Designing a minibinder against a Bacillaceae heme oxygenase

The site on this heme oxygenase from Bacillaceae mixes greasy side chains with charged ones and exposed backbone, spread over helices, strands and loops. A binder must cover the nonpolar surface without stranding polar groups that give up their water. Nothing here is measured: the structures are computed, and each effect on binding reflects how a structure prediction model rates the interface.

Target sequence: MYIVTNTVKVKEGFADGFIERFNRIGKIEEKAGFIGLEVLLTAGTTDYEEITIVTRWENKEGFLGWVGSEEFKESHAHRGGVPEFIIENKTTKYEVKVQRKPIIKEVAGS

Starting binder, a 71-residue minibinder: MNEELAKAFEEIIKEVVKEFKKKYGSLGPEFVFGKAYEEAIKRLKEREGVSDKEINDEYFKKFAEVYYDLQ

Backbone model:
Amino acid sequence: MYIVTNTVKVKEGFADGFIERFNRIGKIEEKAGFIGLEVLLTAGTTDYEEITIVTRWENKEGFLGWVGSEEFKESHAHRGGVPEFIIENKTTKYEVKVQRKPIIKEVAGS
Amino acid sequence: MNEELAKAFEEIIKEVVKEFKKKYGSLGPEFVFGKAYEEAIKRLKEREGVSDKEINDEYFKKFAEVYYDLQ
């Protein structure tokens, strides 16, 4: 599993509007190797707000297929610049090395 | 695109990323992606003689892959 995060610091008061952009099913859900997207609000910040967009992929090739897609191009290649409310942005890439899941107990011999 | 052109484009992308990181710093690779793509294509046309008609989705895909590998 390959995870890409984009952590964005925004001016206080702008997080809700930024997050709302992600409340819709988009084209990314249709892409091969896409596992999921989560939008996280960092707890306990003061004087700024921080959002992390987490995308989860079966492998790196799935992510690269997305960023090389026409759908990605339409949303990213023609942006006019950095919105003034954006203080900071960082992209981080992760390879999942260990994954543990809950034990699902079946009703056996009850 | 041929192997020589692909290598030239990759080197141009590295230049643009380095310069944009210096210019925009922590303001994030995602928000300047479009500007960086336009600059990389501009340099490719100037240095390698690629015409507007030759620029297609293969160039965009190559740019996106190299750009995000460098982040």
């Amino acid at each position: 599993m390959y995870i890409v995060t984009n952590t964005v610091k925004v001016k206080e008061g702008f997080a809700d509007g930024f997050i709302e952009r992600f409340n819709r099913i988009g084209k990314i859900e249709e892409k091969a190797g896409f596992i999921g997207l989560e939008v996280l609000l960092t707890a306990g910040t003061t004087d700024y707000e921080e959002i992390t967009i987490v995308t989860r992929w079966e492998n790196k090739e799935g992510f690269l297929g997305w960023v090389g897609s026409e759908e990605f191009k339409e949303s990213h290649a023609h942006r006019g610049g950095v919105p003034e409310f954006i203080i900071e942005n960082k992209t981080t890439k992760y390879e999942v090395k260990v994954q543990r899941k809950p034990i699902i107990k079946e009703v056996a011999g009850s | 695109m041929n192997e020589e052109l692909a290598k030239a484009f990759e080197e141009i992308i590295k230049e643009v990323v380095k310069e944009f990181k210096k210019k925009y710093g922590s303001l994030g690779p995602e928000f300047v992606f479009g500007k960086a793509y336009e600059e990389a294509i501009k340099r490719l046309k100037e240095r390698e003689g690629v015409s507007d008609k030759e620029i297609n989705d293969e160039y965009f895909k190559k740019f996106a892959e190299v750009y995000y590998d460098l982040q």

Every replacement is in the binder. Each variant is built on the best design so far and compared with it, and its replacements are carried forward only where stated.

What happens with leucine in place of Phe31, in the second helix, and arginine in place of Ala64, in the third?

Prediction: The pair is expected to hurt badly, and no reliable binding pose emerges. Phe31 originally nestles among the target's Val8, Phe18, Val82, Pro83, Ile86 and Asn89, while Ala64 touches the target's Val67. Leucine may underfill that largely nonpolar pocket, or arginine may crowd its neighbors.

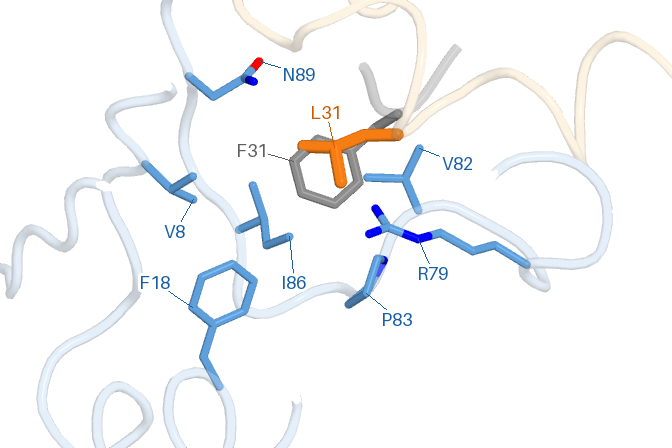
Leucine in place of Phe31 near the target's Phe18, Val82 and Ile86, with the old side chain gray, the new one orange and target residues blue. The close-ups each come from a single predicted structure, whose polar contacts are dashed; only those that persist from model to model count as bonds in the text.

How does the binder fare with alanine in place of Glu30 and valine in place of Lys35, both in the second helix?

Prediction: It scores below the starting design, and its placement becomes uncertain. Glu30 hydrogen-bonds to the target's Asn6 and His76, whereas Lys35 only grazes the target's Gly80 and Gly81. Alanine may offer too little surface to compensate, though valine could also be responsible.

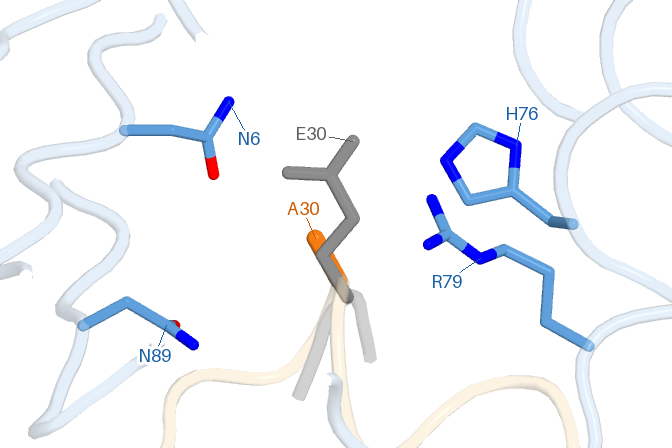
Alanine in place of Glu30, with the target's Asn6, His76 and Asn89.

What about methionine in place of Leu27, in the loop before the second helix, and leucine in place of Glu65, in the third helix?

Prediction: Both are predicted to be tolerated, with no real gain. Methionine gives up leucine's packing on the target's Val82, while position 65 still rests on the target's Leu64. New polar contacts with the target's Arg79 may offset the loss.

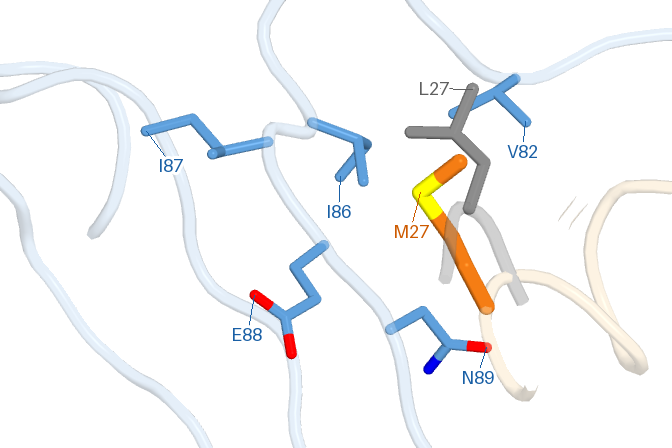
Methionine in place of Leu27, with the target's Val82, Ile87 and Glu88.

What follows from leucine in place of Ala64 and tyrosine in place of Asp69, both in the third helix?

Prediction: Predicted affinity decreases sharply, leaving no dependable pose. Asp69 forms a salt bridge with the target's Lys60, which neutral tyrosine cannot reproduce. Leucine also adds bulk where alanine already meets the target's Val67, so either could be at fault.

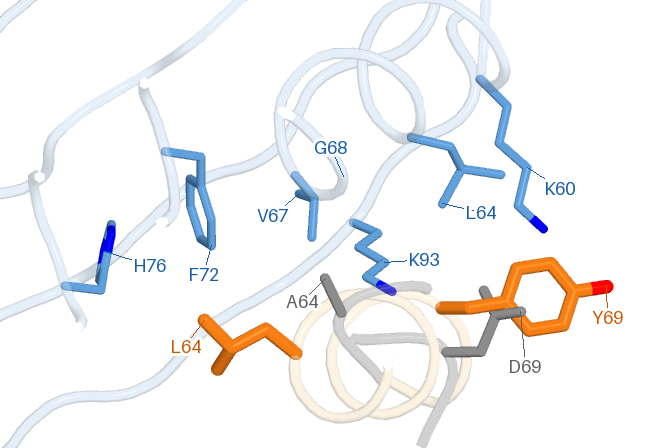
Tyrosine in place of Asp69 and leucine in place of Ala64, with the target's Lys60, Val67 and Lys93.

How does the third helix respond to methionine in place of Phe60 and valine in place of Ala64?

Prediction: The predicted effect is strongly negative, and the model cannot place the binder with confidence. Phe60 lies against the target's Gly68 and Lys73, where flexible methionine may sit less securely. Valine, branched close to the backbone, also suits a helix less well than alanine.

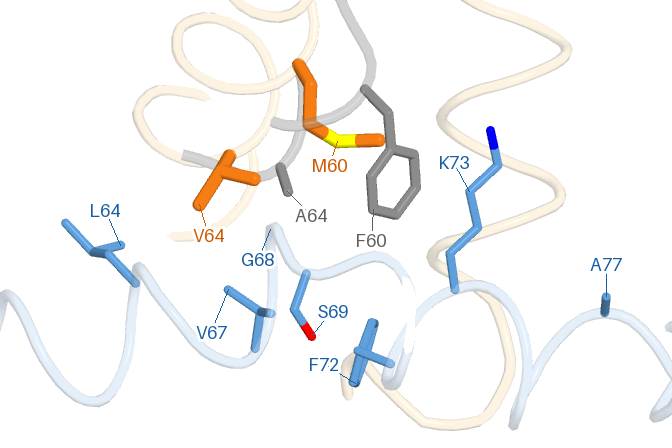
Methionine in place of Phe60 and valine in place of Ala64, with the target's Val67, Gly68 and Lys73.

Across the second and third helices, what comes of aspartate in place of Glu30, arginine in place of Glu38, asparagine in place of Asp57 and alanine in place of Phe60?

Prediction: The combination is expected to hurt, and the pose is unresolved. It shortens the side chain reaching the target's Asn6 and His76, removes the charge by which Asp57 pairs with the target's Lys73, and strips away the Phe60 ring. Glu38 has only marginal contact. No single cause stands out.

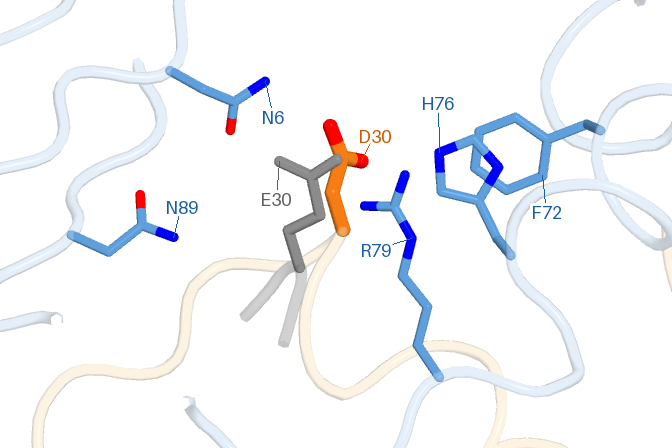
Aspartate in place of Glu30, with the target's Asn6, His76 and Arg79.

What is the effect of phenylalanine in place of Asp57 and leucine in place of Phe60, a helical turn apart?

Prediction: This variant scores far below the starting design and finds no convincing pose. Asp57 sits between the target's Glu70 and Lys73. A ring there removes repulsion from the first but sacrifices the salt bridge to the second, and may suit such charged surroundings poorly. Leucine's share cannot be separated.

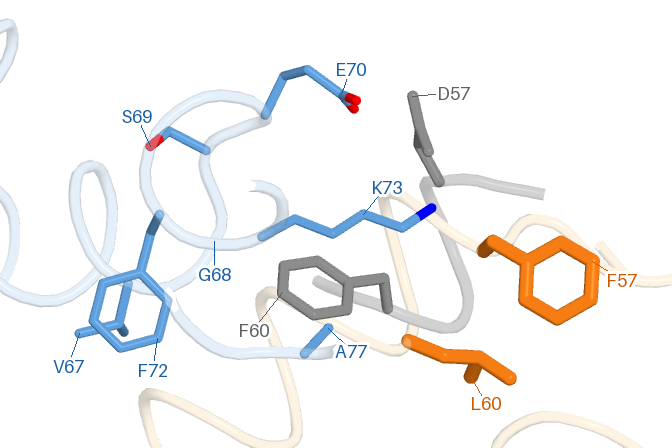
Leucine in place of Phe60 and phenylalanine in place of Asp57, laid onto the earlier design's pose near the target's Gly68, Glu70 and Lys73.

What happens with valine in place of Glu30 and, in the third helix, arginine in place of Lys61?

Prediction: Predicted affinity increases, and both replacements are carried forward. Valine loses glutamate's side-chain hydrogen bonds but packs against the target's Asn6 and Asn89, and its backbone bonds to the latter. Arginine covers the target's Gly68 as lysine does, and the binder's Leu27 gains contact with the target's Ile87. Compact packing may serve position 30 better than charge, although arginine could contribute.

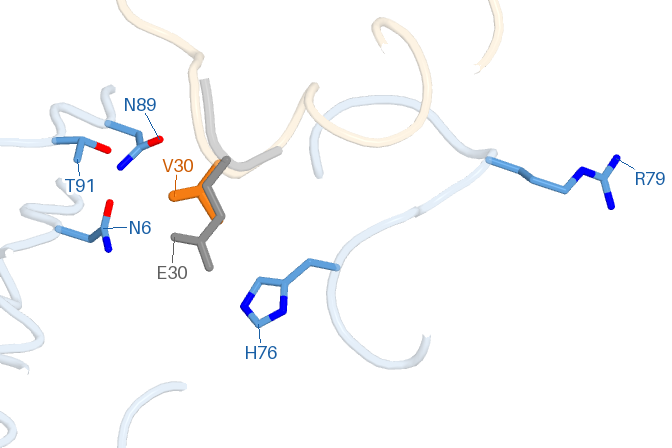
Valine in place of Glu30, with the target's Asn6, His76 and Asn89.

What about methionine in place of Phe60 and leucine in place of Gln71, the binder's last residue?

Prediction: These are predicted to be damaging, with no trustworthy pose. Gln71 merely brushes the target's Lys93, so losing the ring against the target's Gly68 and Lys73 seems the likelier cause, though that is not isolated.

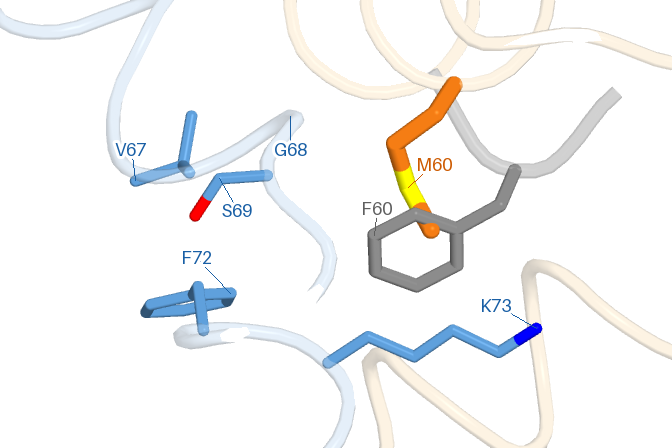
Methionine in place of Phe60, with the target's Gly68, Phe72 and Lys73.

How does the second helix respond to methionine in place of Val32 and arginine in place of Lys35?

Prediction: The predicted effect is negative. The longer methionine packs on the target's Val82, which valine hardly reaches, and arginine remains peripheral. However, the binder's Ser26 loses its backbone hydrogen bond to the target's Asn89, and the binder's Pro29 leaves the target's Thr91. Loosening this loop probably outweighs the added packing.

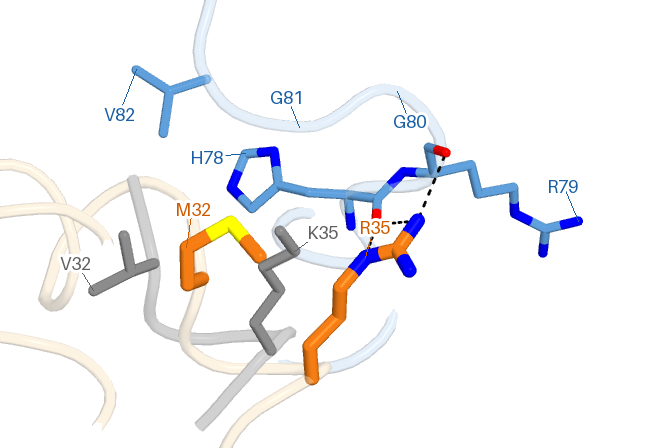
Arginine in place of Lys35 and methionine in place of Val32, with the target's Arg79, Gly80 and Val82.

What comes of arginine in place of Leu27 and glycine in place of Pro29 in the loop, plus leucine in place of Phe60 and phenylalanine in place of Tyr68 in the third helix?

Prediction: Together they are expected to help greatly, and all are carried forward. Arginine keeps leucine's packing on the target's Val82 and Ile87 and adds hydrogen bonds to the backbone of the target's Pro83 and Ile86, a good match for a side chain with a greasy stem and polar tip. Glycine gives up proline's packing but may free the loop, where the binder's Gly28 now bonds to the target's Asn89 and nearby Val30 no longer does.

Leu60 extends the old ring's contacts to the target's Ser69 and Glu70. Phe68, lacking tyrosine's hydroxyl, stays on the target's nonpolar Phe63, Val67 and Phe72. The credit belongs to the set.

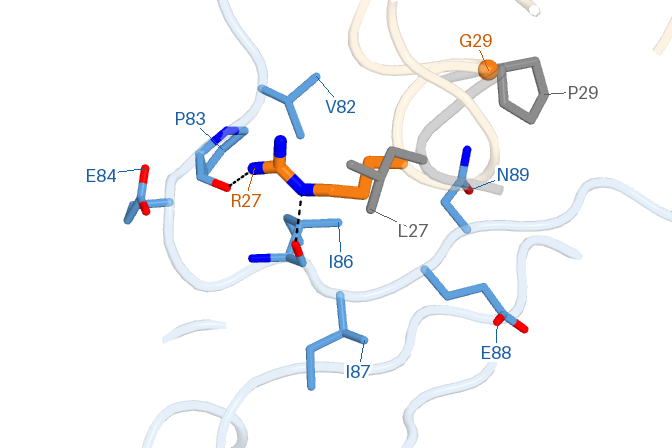
Arginine in place of Leu27 and glycine in place of Pro29, with the target's Pro83, Ile86 and Asn89.

What follows from leucine in place of Arg27 and tyrosine in place of Leu60?

Prediction: Predicted affinity decreases. Leucine still packs on the target's Val82 and Ile87 but cannot make arginine's side-chain hydrogen bonds. Tyrosine bonds to the backbone of the target's Val67 and Lys73, yet the binder's Phe31 loses contact with the target's Phe18. Missing loop bonds or a less settled pocket could explain the decline.

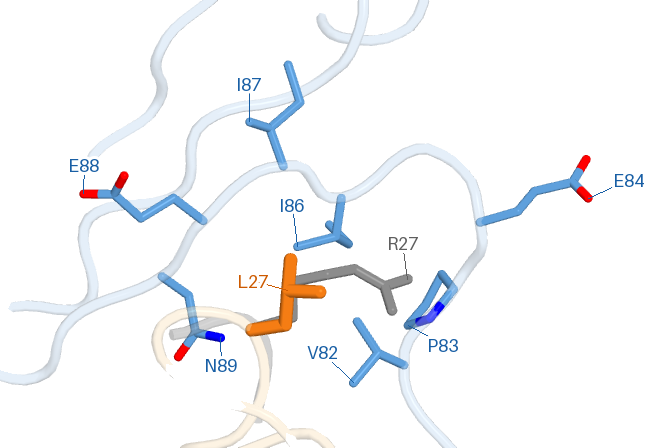
Leucine in place of Arg27, with the target's Val82, Pro83 and Ile86.

What happens with leucine in place of Val32 and phenylalanine in place of Tyr37, both in the second helix?

Prediction: The variant scores about level with the best design so far and is set aside. Leucine adds packing on the target's Gly81 and Val82, apparently to little benefit. Phenylalanine leans on the target's Lys73 just as tyrosine does, suggesting that the hydroxyl is dispensable.

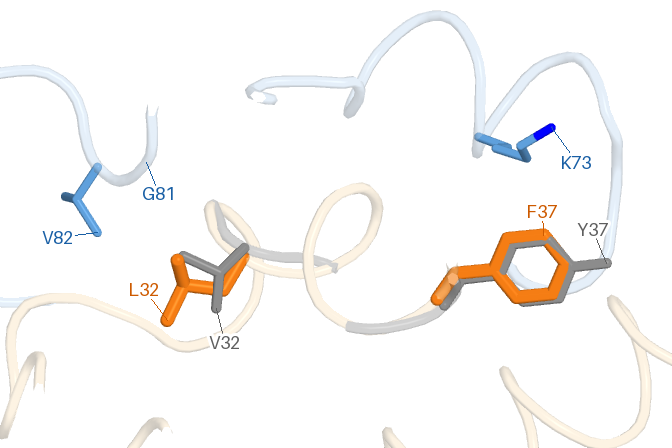
Leucine in place of Val32 and phenylalanine in place of Tyr37, with the target's Lys73, Gly81 and Val82.

How does the binder fare with tyrosine in place of Phe31, tryptophan in place of Tyr37, histidine in place of Leu60 and lysine in place of Ala64?

Prediction: The set is predicted to be severely damaging. Tyr31 no longer meets the target's Val8 and Phe18, perhaps because its hydroxyl resists burial. Trp37 loses the target's Lys73, and His60 scarcely reaches it. Lys64 gains a hydrogen bond to the backbone of the target's Leu64, seemingly poor compensation.

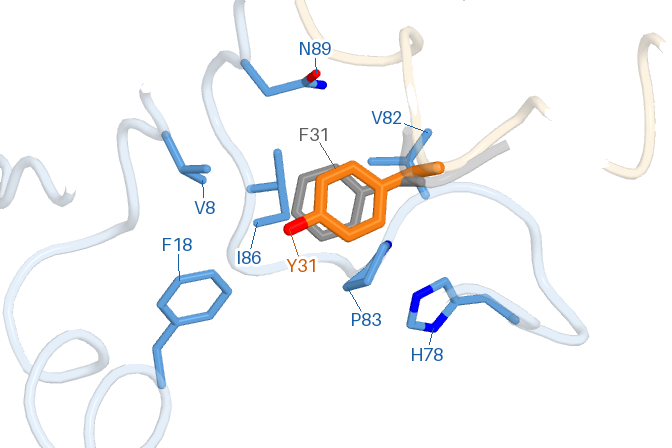
Tyrosine in place of Phe31, with the target's Val8, Phe18 and His78.

Along the loop and second helix, what comes of glycine in place of Ser26, glutamine in place of Arg27, glycine in place of Phe31 and valine in place of Glu38?

Prediction: Predicted affinity decreases steeply. Gly26 keeps its backbone bond to the target's Asn89, Gln27 still bonds to target backbone, and position 38 stays out of contact. Gly31, having no side chain, vacates the nonpolar pocket, which is the most plausible cause.

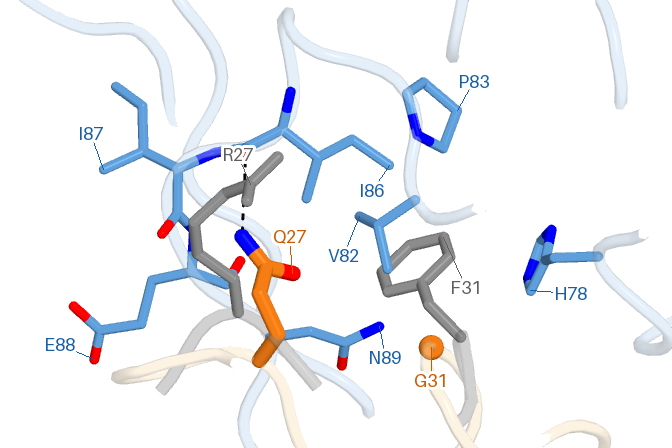
Glutamine in place of Arg27 and glycine in place of Phe31, with the target's Val82, Ile86 and Asn89.

What about tryptophan in place of Phe31 and methionine in place of Glu65?

Prediction: The predicted effect is heavily negative, and no credible pose remains. Tryptophan may be too large for the pocket that phenylalanine fills. Methionine beside the target's Leu64 is less suspect, since leucine appears at that position in an earlier, tolerated variant.

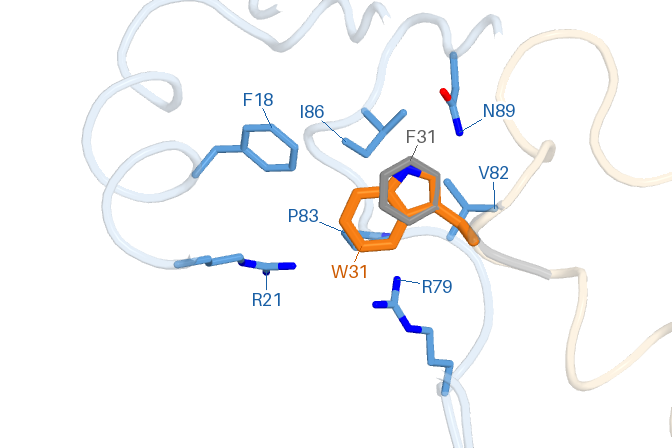
Tryptophan in place of Phe31, with the target's Phe18, Val82 and Ile86.

What is the effect of phenylalanine in place of Arg27 and aspartate in place of Glu38?

Prediction: This pair scores far below the best design so far. The ring packs on the target's Glu88 but loses arginine's bonds to the target's Pro83 and Ile86, and the binder's Ser26 lets go of the target's Asn89. Asp38 only skims the target's Lys73, though it could matter indirectly.

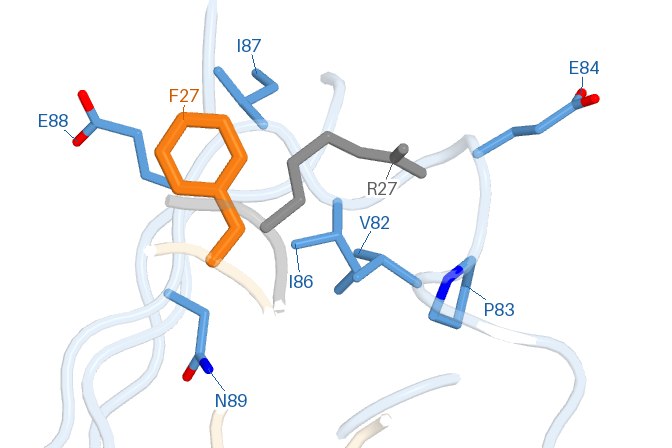
Phenylalanine in place of Arg27, with the target's Pro83, Ile86 and Glu88.

What happens with glutamate in place of Lys35 and alanine in place of Glu65?

Prediction: The pair is predicted to be advantageous and is carried forward. Glu35 packs against the target's His78, where lysine makes only glancing contacts nearby, and the binder's Tyr24 gains the target's Gly81. Alanine retains contact with the target's Leu64 without putting a charge beside it. Either could account for the gain.

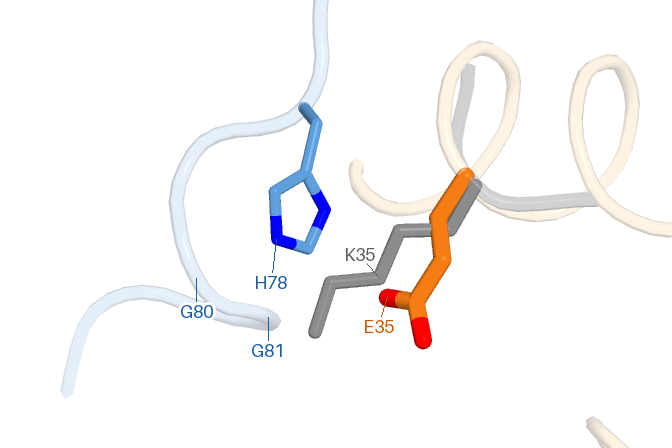
Glutamate in place of Lys35, with the target's His78, Gly80 and Gly81.

What follows from serine in place of Asn2, at the binder's N-terminus, and aspartate in place of Glu38?

Prediction: These are expected to hurt considerably. Neither position holds a steady target contact before or after, so direct contacts do not explain it. The pose shifts, and the binder's Phe33 and Tyr37 leave the target's Lys73. Aspartate's weaker preference for helices might contribute.

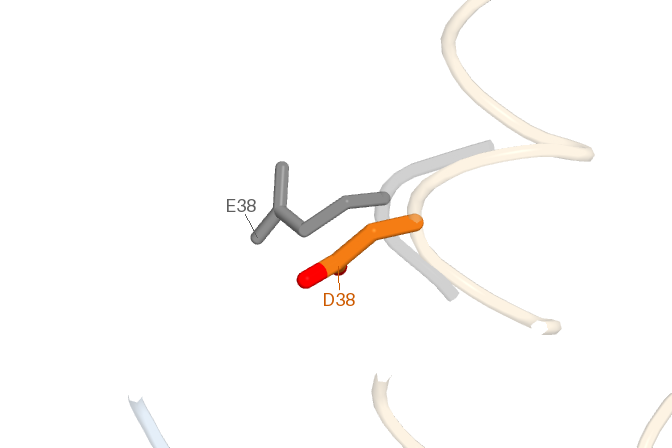
Aspartate in place of Glu38, with no target residue close enough to be drawn.

The best design overall carries Arg27, Gly29, Val30, Glu35, Leu60, Arg61, Ala65 and Phe68. It scores far above the start, and its predicted interface is confident.

Final binder: MNEELAKAFEEIIKEVVKEFKKKYGSRGGVFVFGEAYEEAIKRLKEREGVSDKEINDEYLRKFAAVYFDLQ

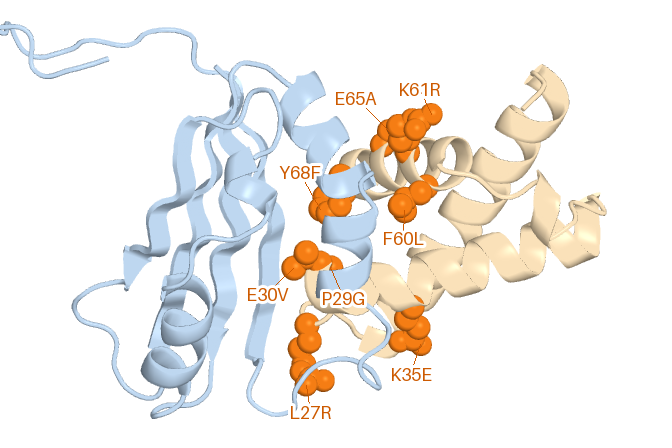
The final complex, with the target pale blue, the binder pale orange and side chains that differ from the start as orange spheres.

The predictions favor phenylalanine at binder position 31, in the pocket lined by the target's Val8, Phe18, Val82 and Ile86. In the preceding loop they favor arginine at 27, bonding to the target's Pro83 and Ile86, with backbone bonds from 26 and 28 to the target's Asn89. Along the second helix, compact valine at 30, rings at 33 and 37 and glutamate at 35 cover the target's Phe72, Lys73, His76 and His78. The third helix does best with leucine at 60, arginine at 61, alanines at 64 and 65, phenylalanine at 68 on the target's Phe63, Val67 and Phe72, and aspartate at 69 paired with the target's Lys60.

The predictions disfavor smaller, larger or more polar residues at 31, added bulk at 64, methionine at 60, aspartate at 38, and changes that loosen the loop from the target's Asn89. Because every variant combines replacements, these preferences are inferences from recurring patterns.